Minibinder variants against a (d)CMP kinase

The target is (d)CMP kinase from the Patescibacteria group.

Target sequence: MNIPFIRIITVSGRIGAGSTTLARNLAKTLSWKHIEGGEIFWEAVRKKMDLKSHDTHLRPDEEDLVFDQQLKKILEEDSNIILEAKLAGFNAQGVKGIFKILLVCENKKGEDQPQIRIDRLVNREGIIVEEAKKDVIEREKNDLEKWRKLYAAENPNWVYWDKQYYDLVINTYDTNQEEALKIVIQKIKNNSS

Starting binder sequence: MIEIPEKLTPEQLASVLEQVLQEMLDKGEISQEEYEKLVQIVQLAPKTLSYSELKGVYRGLKKEYPGGSMAEYSKQMDKIRGESN

Computed backbone of the complex, before any changes:
């Protein structure tokens, strides 16, 4: 399905906010390809190692740099993609034809709900509790520290989920996945009319 | 679609994939050079990716090597999980 003026829809969010389910549902509804972070990692790192022919070792942070380059390449060159990655919306700034979605899980006071995000990983995706906690707490902290150094000029207040980077913010605290899909479809129809 | 079992830790998943890669090498499905590259990627993935993203590495591996030992591993995973539609 072609949508006027929209080549790619990006889906970003903190781990466990619901990004994978929405991206999957959008891809199914639009008959677009769903590309997610693990596939981007595979493609970027595999390509880099092929260029090294006899040297398979990566430098520190090289996997993040080639991941970022692969994101930018997709955003600039591809069409009819649901691109699910934490840094997809951030990297799409100033790129033509991108509709940028952020999922948040915030209570009525606007406070993020990490325990709900952990519970969703455990209950909906079958992830072991310890691994869900590691992803939601420890990985997020480490990723922010690393990405601030690489991409955000060491700004301690930078987060990839800053609402300014996105065209649509959906709060999964009070919006289920069927409702979220309907909101997106209605929004992209209105933008293309 | 074949899914990676939810009960494996990231380290256990990496270990299983390394065993499949060793079998591929032993059977001549990949070269020593390819084996070394693939093992490095599999070992790096759980250090870098979230649990949910590790499935993308498996899908990338399966796409590049759709037959042989990789296909047999995929069949075994389907039997262990039972029905997956």

All structures and binding effects here are computed predictions, not measurements.

Round 1. Glycine in place of Thr9 and leucine in place of Glu53 in the binder: likely poorer binding than the start, which remains the incumbent. Leu53 trades a salt bridge with target Lys86 for contact with target Phe41 and Phe67, while position 9 stays peripheral. Backbone hydrogen bonds from binder Pro46 and Tyr51 to target Arg139 and Asp135 also disappear, which may outweigh the new packing.

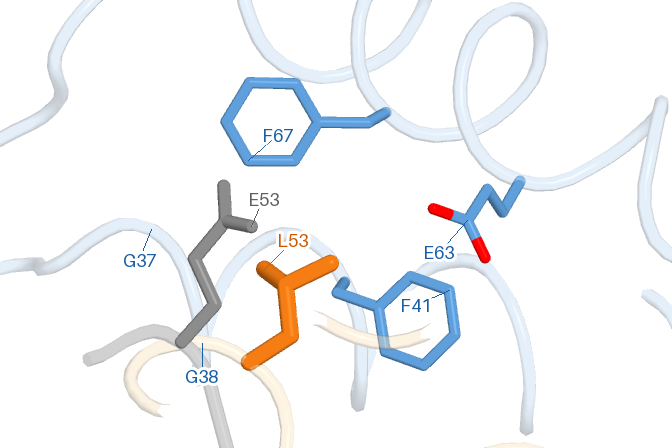
Leucine in place of Glu53 near target Gly37, Phe41 and Phe67, with the old binder laid onto the new pose, the old side chain gray, the new orange and target residues blue. Throughout, dashed lines are the polar contacts of just the one model drawn; the discussion ignores those that don't recur across predictions.

Round 2. Tyrosine in place of Leu49 with phenylalanine in place of Gly60 is worth a look, because it is predicted to impair binding severely. In the incumbent, Leu49 rests against target Gly38 and Phe41, and Gly60 grazes target Trp42. Aromatic rings may be too bulky here, but the variant has no reliable pose to confirm this.

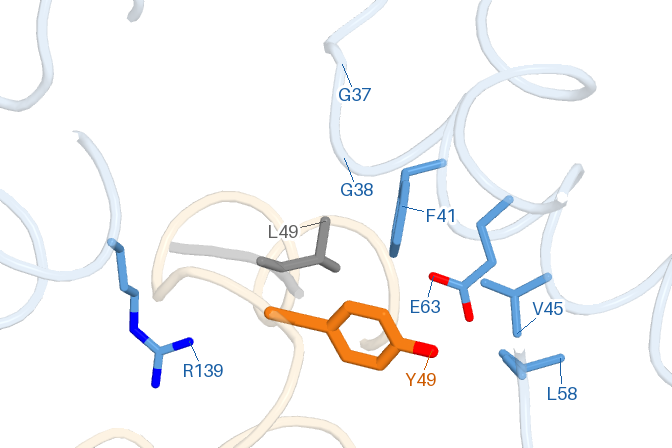
Tyrosine in place of Leu49, with target Gly38, Phe41 and Arg139.

Round 3. Against the target, the variant with glutamate in place of Gln40, threonine in place of Ser50 and aspartate in place of Ser69 is expected to perform far worse than the incumbent. Binder Gln40 normally contacts target Met49 and hydrogen-bonds to the target's Thr56 backbone, while the serines have little or no contact. The variant cannot be placed with confidence, leaving the cause open.

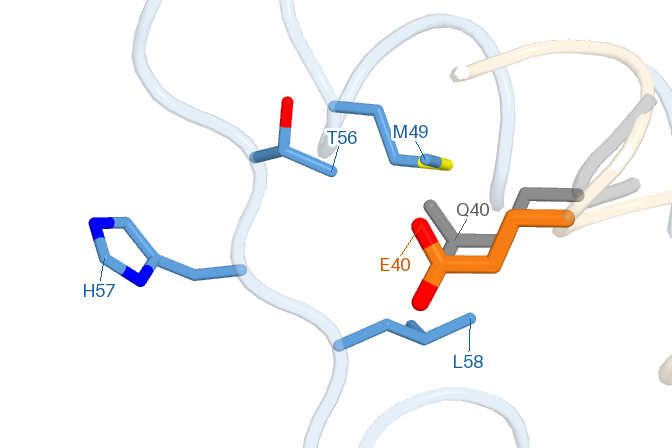
Glutamate in place of Gln40, with target Met49, Thr56 and Leu58.

Round 4. In terms of predicted binding, glutamine in place of Lys47 with histidine in place of Glu53 is a step backward. His53 leaves target Lys86 for Phe41 and a hydrogen bond to Glu63, while binder position 47 stays marginal. The same backbone bonds vanish as in round 1, suggesting that redirecting side chain 53 unsettles the neighboring binder loop.

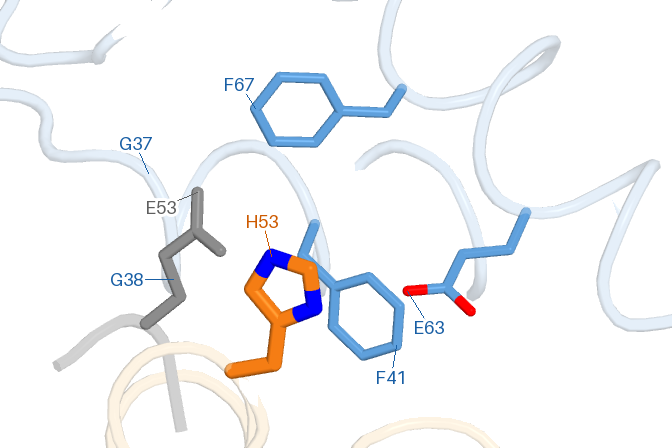
Histidine in place of Glu53 near target Phe41 and Glu63, with the old binder laid onto the new pose.

Round 5. Modelling threonine in place of Ser50, phenylalanine in place of Tyr51 and alanine in place of Ser74 suggests essentially unchanged binding, so the incumbent stays. Thr50 sits more snugly against target Ile15, Asp135 and Arg139. Phe51 loses target Glu131 but keeps Ile127 and the backbone bond to Asp135, so the hydroxyl looks dispensable. Binder position 74 has no lasting contact.

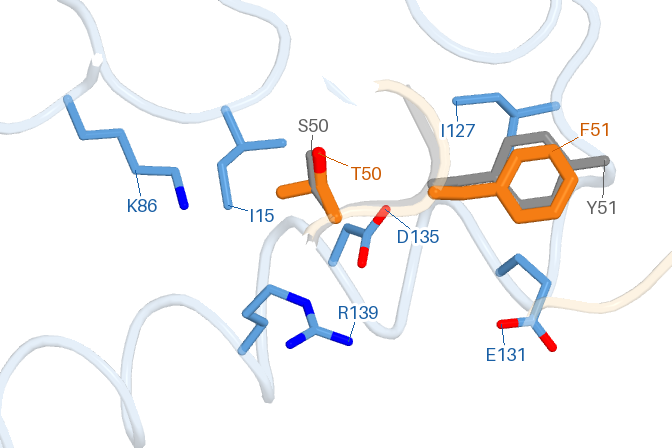
Threonine and phenylalanine in place of Ser50 and Tyr51, with target Ile127, Asp135 and Arg139.

Round 6. Methionine in place of Leu8 and serine in place of Pro10: likely a better binder, and the new incumbent. Where proline only leans on target Glu131, Ser10 hydrogen-bonds to it through both side chain and backbone, using donors that proline lacks. Binder Glu11 also gains a salt bridge with target Lys134. Met8 only brushes the target, making serine the likelier contributor, though neither swap is tested alone.

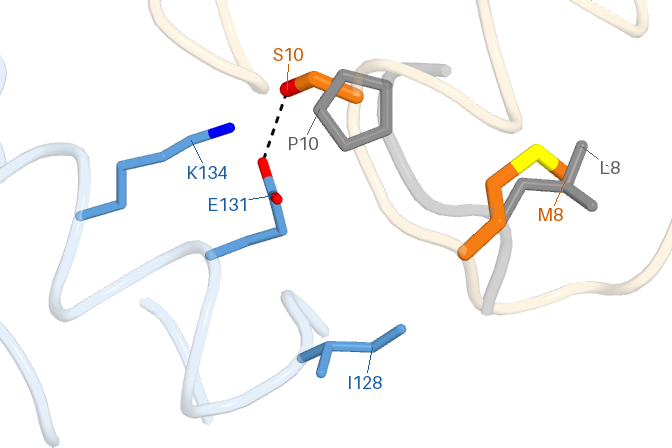
Serine and methionine in place of Pro10 and Leu8, with target Ile128, Glu131 and Lys134.

Round 7. Glutamate in place of Met8, lysine in place of Glu11 and alanine in place of Pro46 merit a look, because together they improve modelled binding. All three carry forward. Lys11 gives up the bridge to target Lys134 but removes a negative charge beside target Glu131, and Ala46 loses the backbone bond to target Arg139. Glu8 stays peripheral, while binder Thr9 meets target Ile128 and binder Lys55 pairs with target Glu125. Reduced repulsion and these contacts may outweigh the losses.

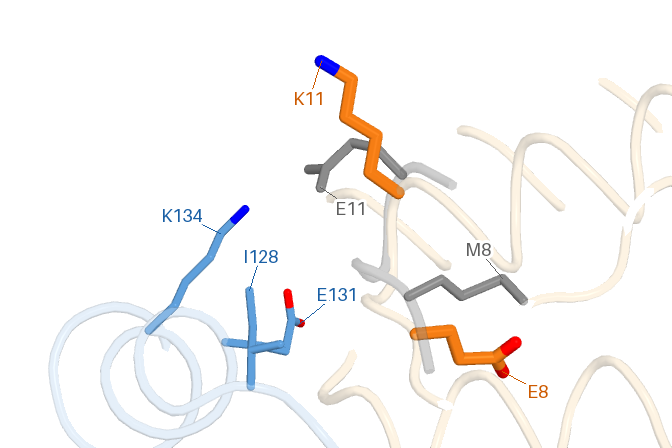
Glutamate and lysine in place of Met8 and Glu11, with target Ile128, Glu131 and Lys134.

Round 8. The variant with lysine in place of Glu34, alanine in place of Ser50 and phenylalanine in place of Tyr51 is predicted to perform on par with the incumbent, which stays. Lys34 switches salt-bridge partners from target Lys52 to Asp50, so this target loop seems to accommodate either charge. Ala50 and Phe51 preserve their predecessors' contacts without hydroxyls.

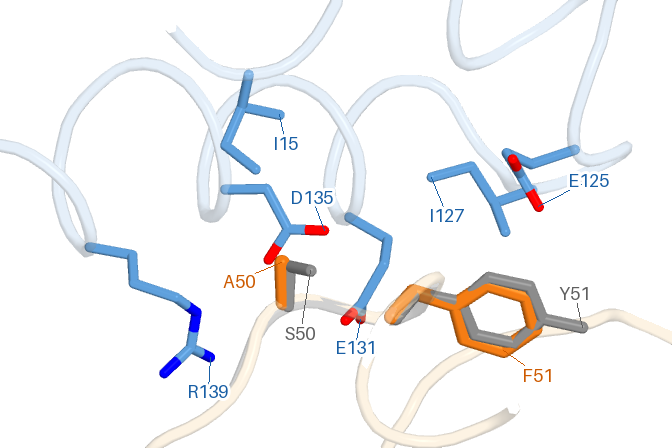
Phenylalanine and alanine in place of Tyr51 and Ser50, with target Glu125, Ile127 and Asp135.

Round 9. For computed binding, arginine in place of Lys7 with valine in place of Glu64 is neither a gain nor a loss, and is not kept. Arg7 adds hydrogen bonds to the target backbone at Val122 and Ile127. Val64 still touches target Trp42 and Arg46 but cannot form the salt bridge to the latter. The effects may cancel, or both may be small.

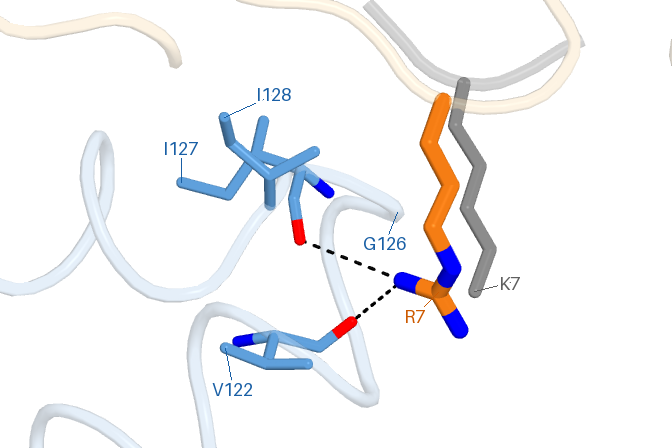
Arginine in place of Lys7, with target Val122, Gly126 and Ile127.

Round 10. Modelling threonine in place of Glu33 and aspartate in place of Gly60 suggests much poorer binding. Thr33 retains the hydrogen bond to target His54. Asp60, however, presses a negative charge against target Glu39, which loses its salt bridge with binder Arg59. Glycine's backbone bond to target Trp42 also goes, making position 60 the stronger suspect.

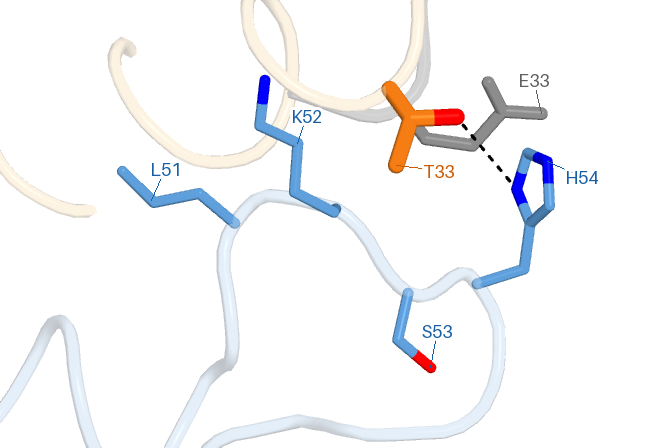
Threonine in place of Glu33, with target Lys52, Ser53 and His54.

Round 11. Leucine in place of Glu33, glutamine in place of Glu53 and arginine in place of Lys55: likely level with the incumbent, which stands. Leu33 replaces the hydrogen bond to target His54 with packing. Salt bridges to target Lys86 and Glu125 disappear, though Gln53 stays against target Gly38. Losing the Lys86 bridge therefore seems insufficient to explain rounds 1 and 4.

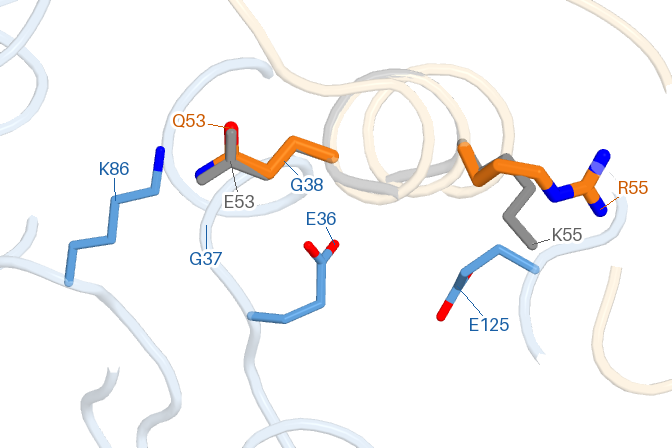
Glutamine and arginine in place of Glu53 and Lys55, with target Gly38, Lys86 and Glu125.

Round 12. Tyrosine in place of Ser10 with glutamate in place of Lys37 deserves a look, because it weakens predicted binding. Tyr10 hydrogen-bonds to target Arg139 instead of Glu131. Glu37 gains a salt bridge with target Arg46 but drops lysine's hydrogen bonds to the target backbone at Met49, Asp50 and Ser53, which a carboxylate cannot donate. Either swap could be responsible.

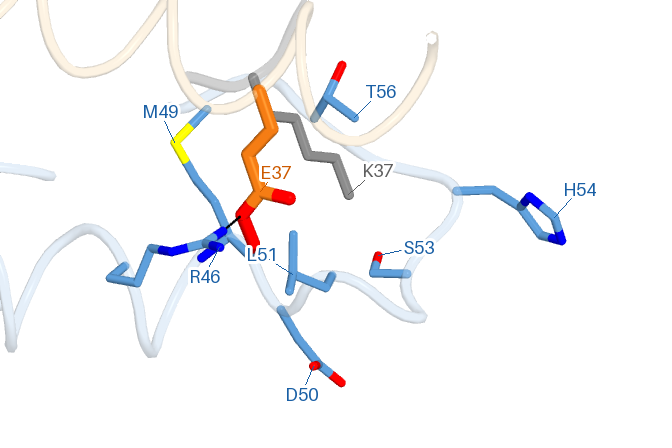
Glutamate in place of Lys37, with target Arg46, Met49, Asp50 and Ser53.

Round 13. The variant with isoleucine in place of Glu33, arginine in place of Lys55 and glycine in place of Leu61 is expected to perform far below the incumbent. Ile33 still meets target His54, and Arg55 pairs with target Glu125. Gly61 scarcely reaches target Trp42, binder Glu64 loses that ring too, and the pose shifts. Since round 11 tolerates similar swaps at 33 and 55, the likely cause is glycine, which removes hydrophobic cover and tends to loosen helices.

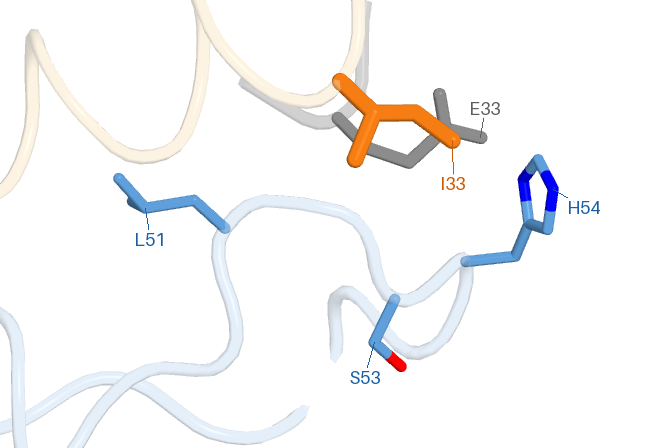
Isoleucine in place of Glu33, with target Leu51, Ser53 and His54.

Round 14. In modelled binding, aspartate in place of Glu34 with arginine in place of Lys37 neither gains nor loses ground, and the incumbent stays. The shorter Asp34 loses the salt bridge to target Lys52. Arg37 replaces lysine's contacts with a bridge to target Asp50 and a hydrogen bond to the target's Lys52 backbone, which may compensate.

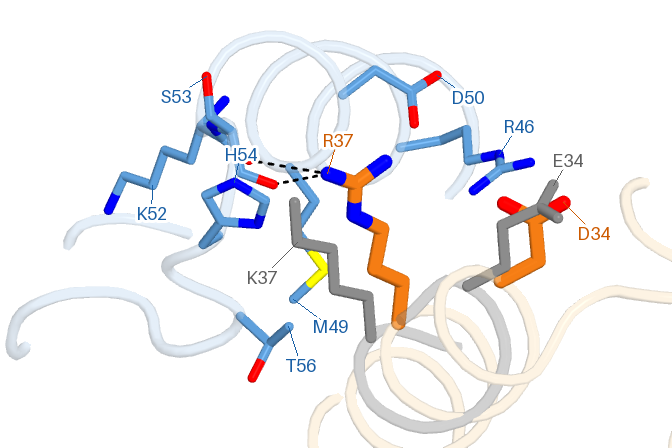
Arginine and aspartate in place of Lys37 and Glu34, with target Arg46, Asp50 and Lys52.

Round 15. Modelling valine in place of Leu49 and lysine in place of Gly56 suggests far poorer binding. No dependable pose emerges, so any explanation is tentative. Valine may fall short of target Phe41, which leucine reaches, and lysine may not fit where glycine skims target Glu36, Gly38 and Glu39, despite its complementary charge.

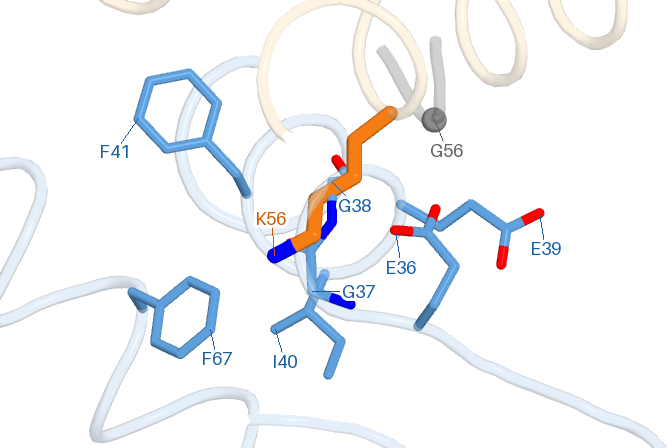
Lysine in place of Gly56 near target Glu36, Gly38 and Glu39, with the variant laid onto the earlier design's pose.

Round 16. Methionine in place of Glu8 and leucine in place of Arg81: likely a better binder, and both swaps enter the incumbent. The restored Met8 only grazes target Ile128, and position 81 has no steady contact before or after. Binder Tyr51 and Glu53 regain target Glu131 and Gly37 respectively, but other packing is lost, so the contacts do not clearly explain the gain.

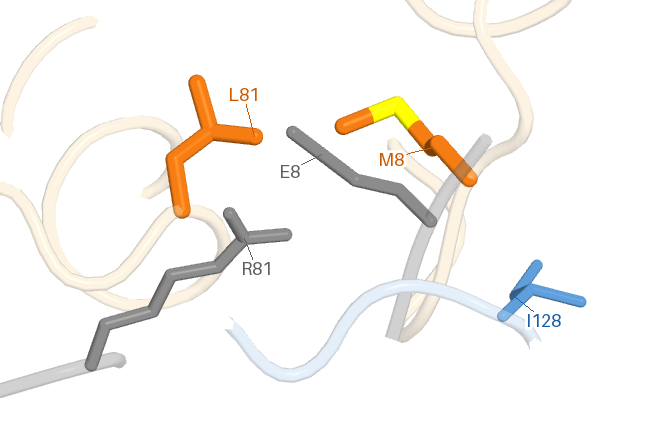
Methionine and leucine in place of Glu8 and Arg81, with target Ile128.

Round 17. Lysine in place of Gln40, methionine in place of Ile41 and valine in place of Leu44 are worth a look, because together they impair computed binding. All three keep their target partners, and Val44 adds target Leu58, so the contacts offer no clear cause. Valine's lower helix propensity or methionine's flexibility might contribute.

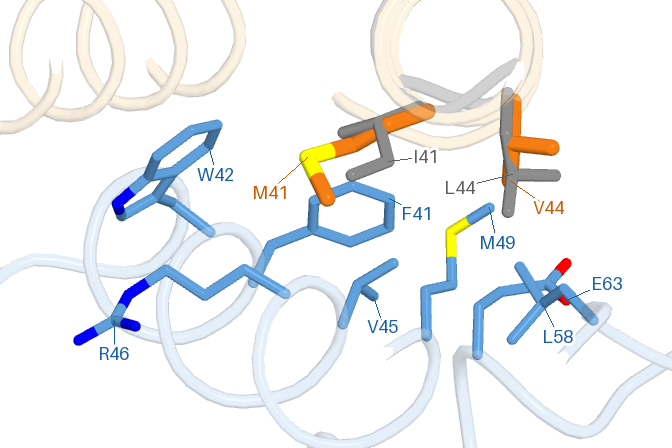
Methionine and valine in place of Ile41 and Leu44, with target Phe41, Trp42, Met49 and Leu58.

The best design overall comes from round 16 and is predicted to bind far better than the start, with a confidently modelled interface. It differs from the start by carrying Met8, Ser10, Lys11, Ala46 and Leu81.

Final binder sequence: MIEIPEKMTSKQLASVLEQVLQEMLDKGEISQEEYEKLVQIVQLAAKTLSYSELKGVYRGLKKEYPGGSMAEYSKQMDKILGESN

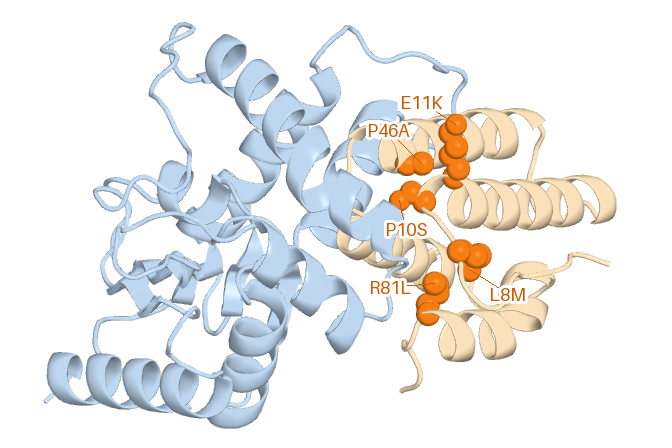
The whole final complex, with the target pale blue, the binder pale orange and side chains that differ from the start as orange spheres.

The predictions favor hydrophobic cover over the target helix bearing Phe41, Trp42, Val45 and Met49, supplied by binder Leu38, Ile41, Leu44, Ala45, Leu49, Val57 and Leu61. Around it, they favor a small hydrogen-bond donor at binder position 10 for target Glu131, lysine or arginine at 37 for the target loop around Asp50, and an aromatic ring at 51 against target Ile127. The best design also keeps backbone bonds to target Asp135 and Arg139, and pairs binder Arg59 with target Glu36 and Glu39. Glutamate or glutamine suits binder position 53, while 33, 34 and 64 appear tolerant.

Because the swaps come in groups, the cautions are inferences. In the binder, the predictions favor keeping glycine at 56 and 60 and leucine at 49 and 61, and avoiding acids at 11 and 37, a charge at 40, and leucine or histidine at 53.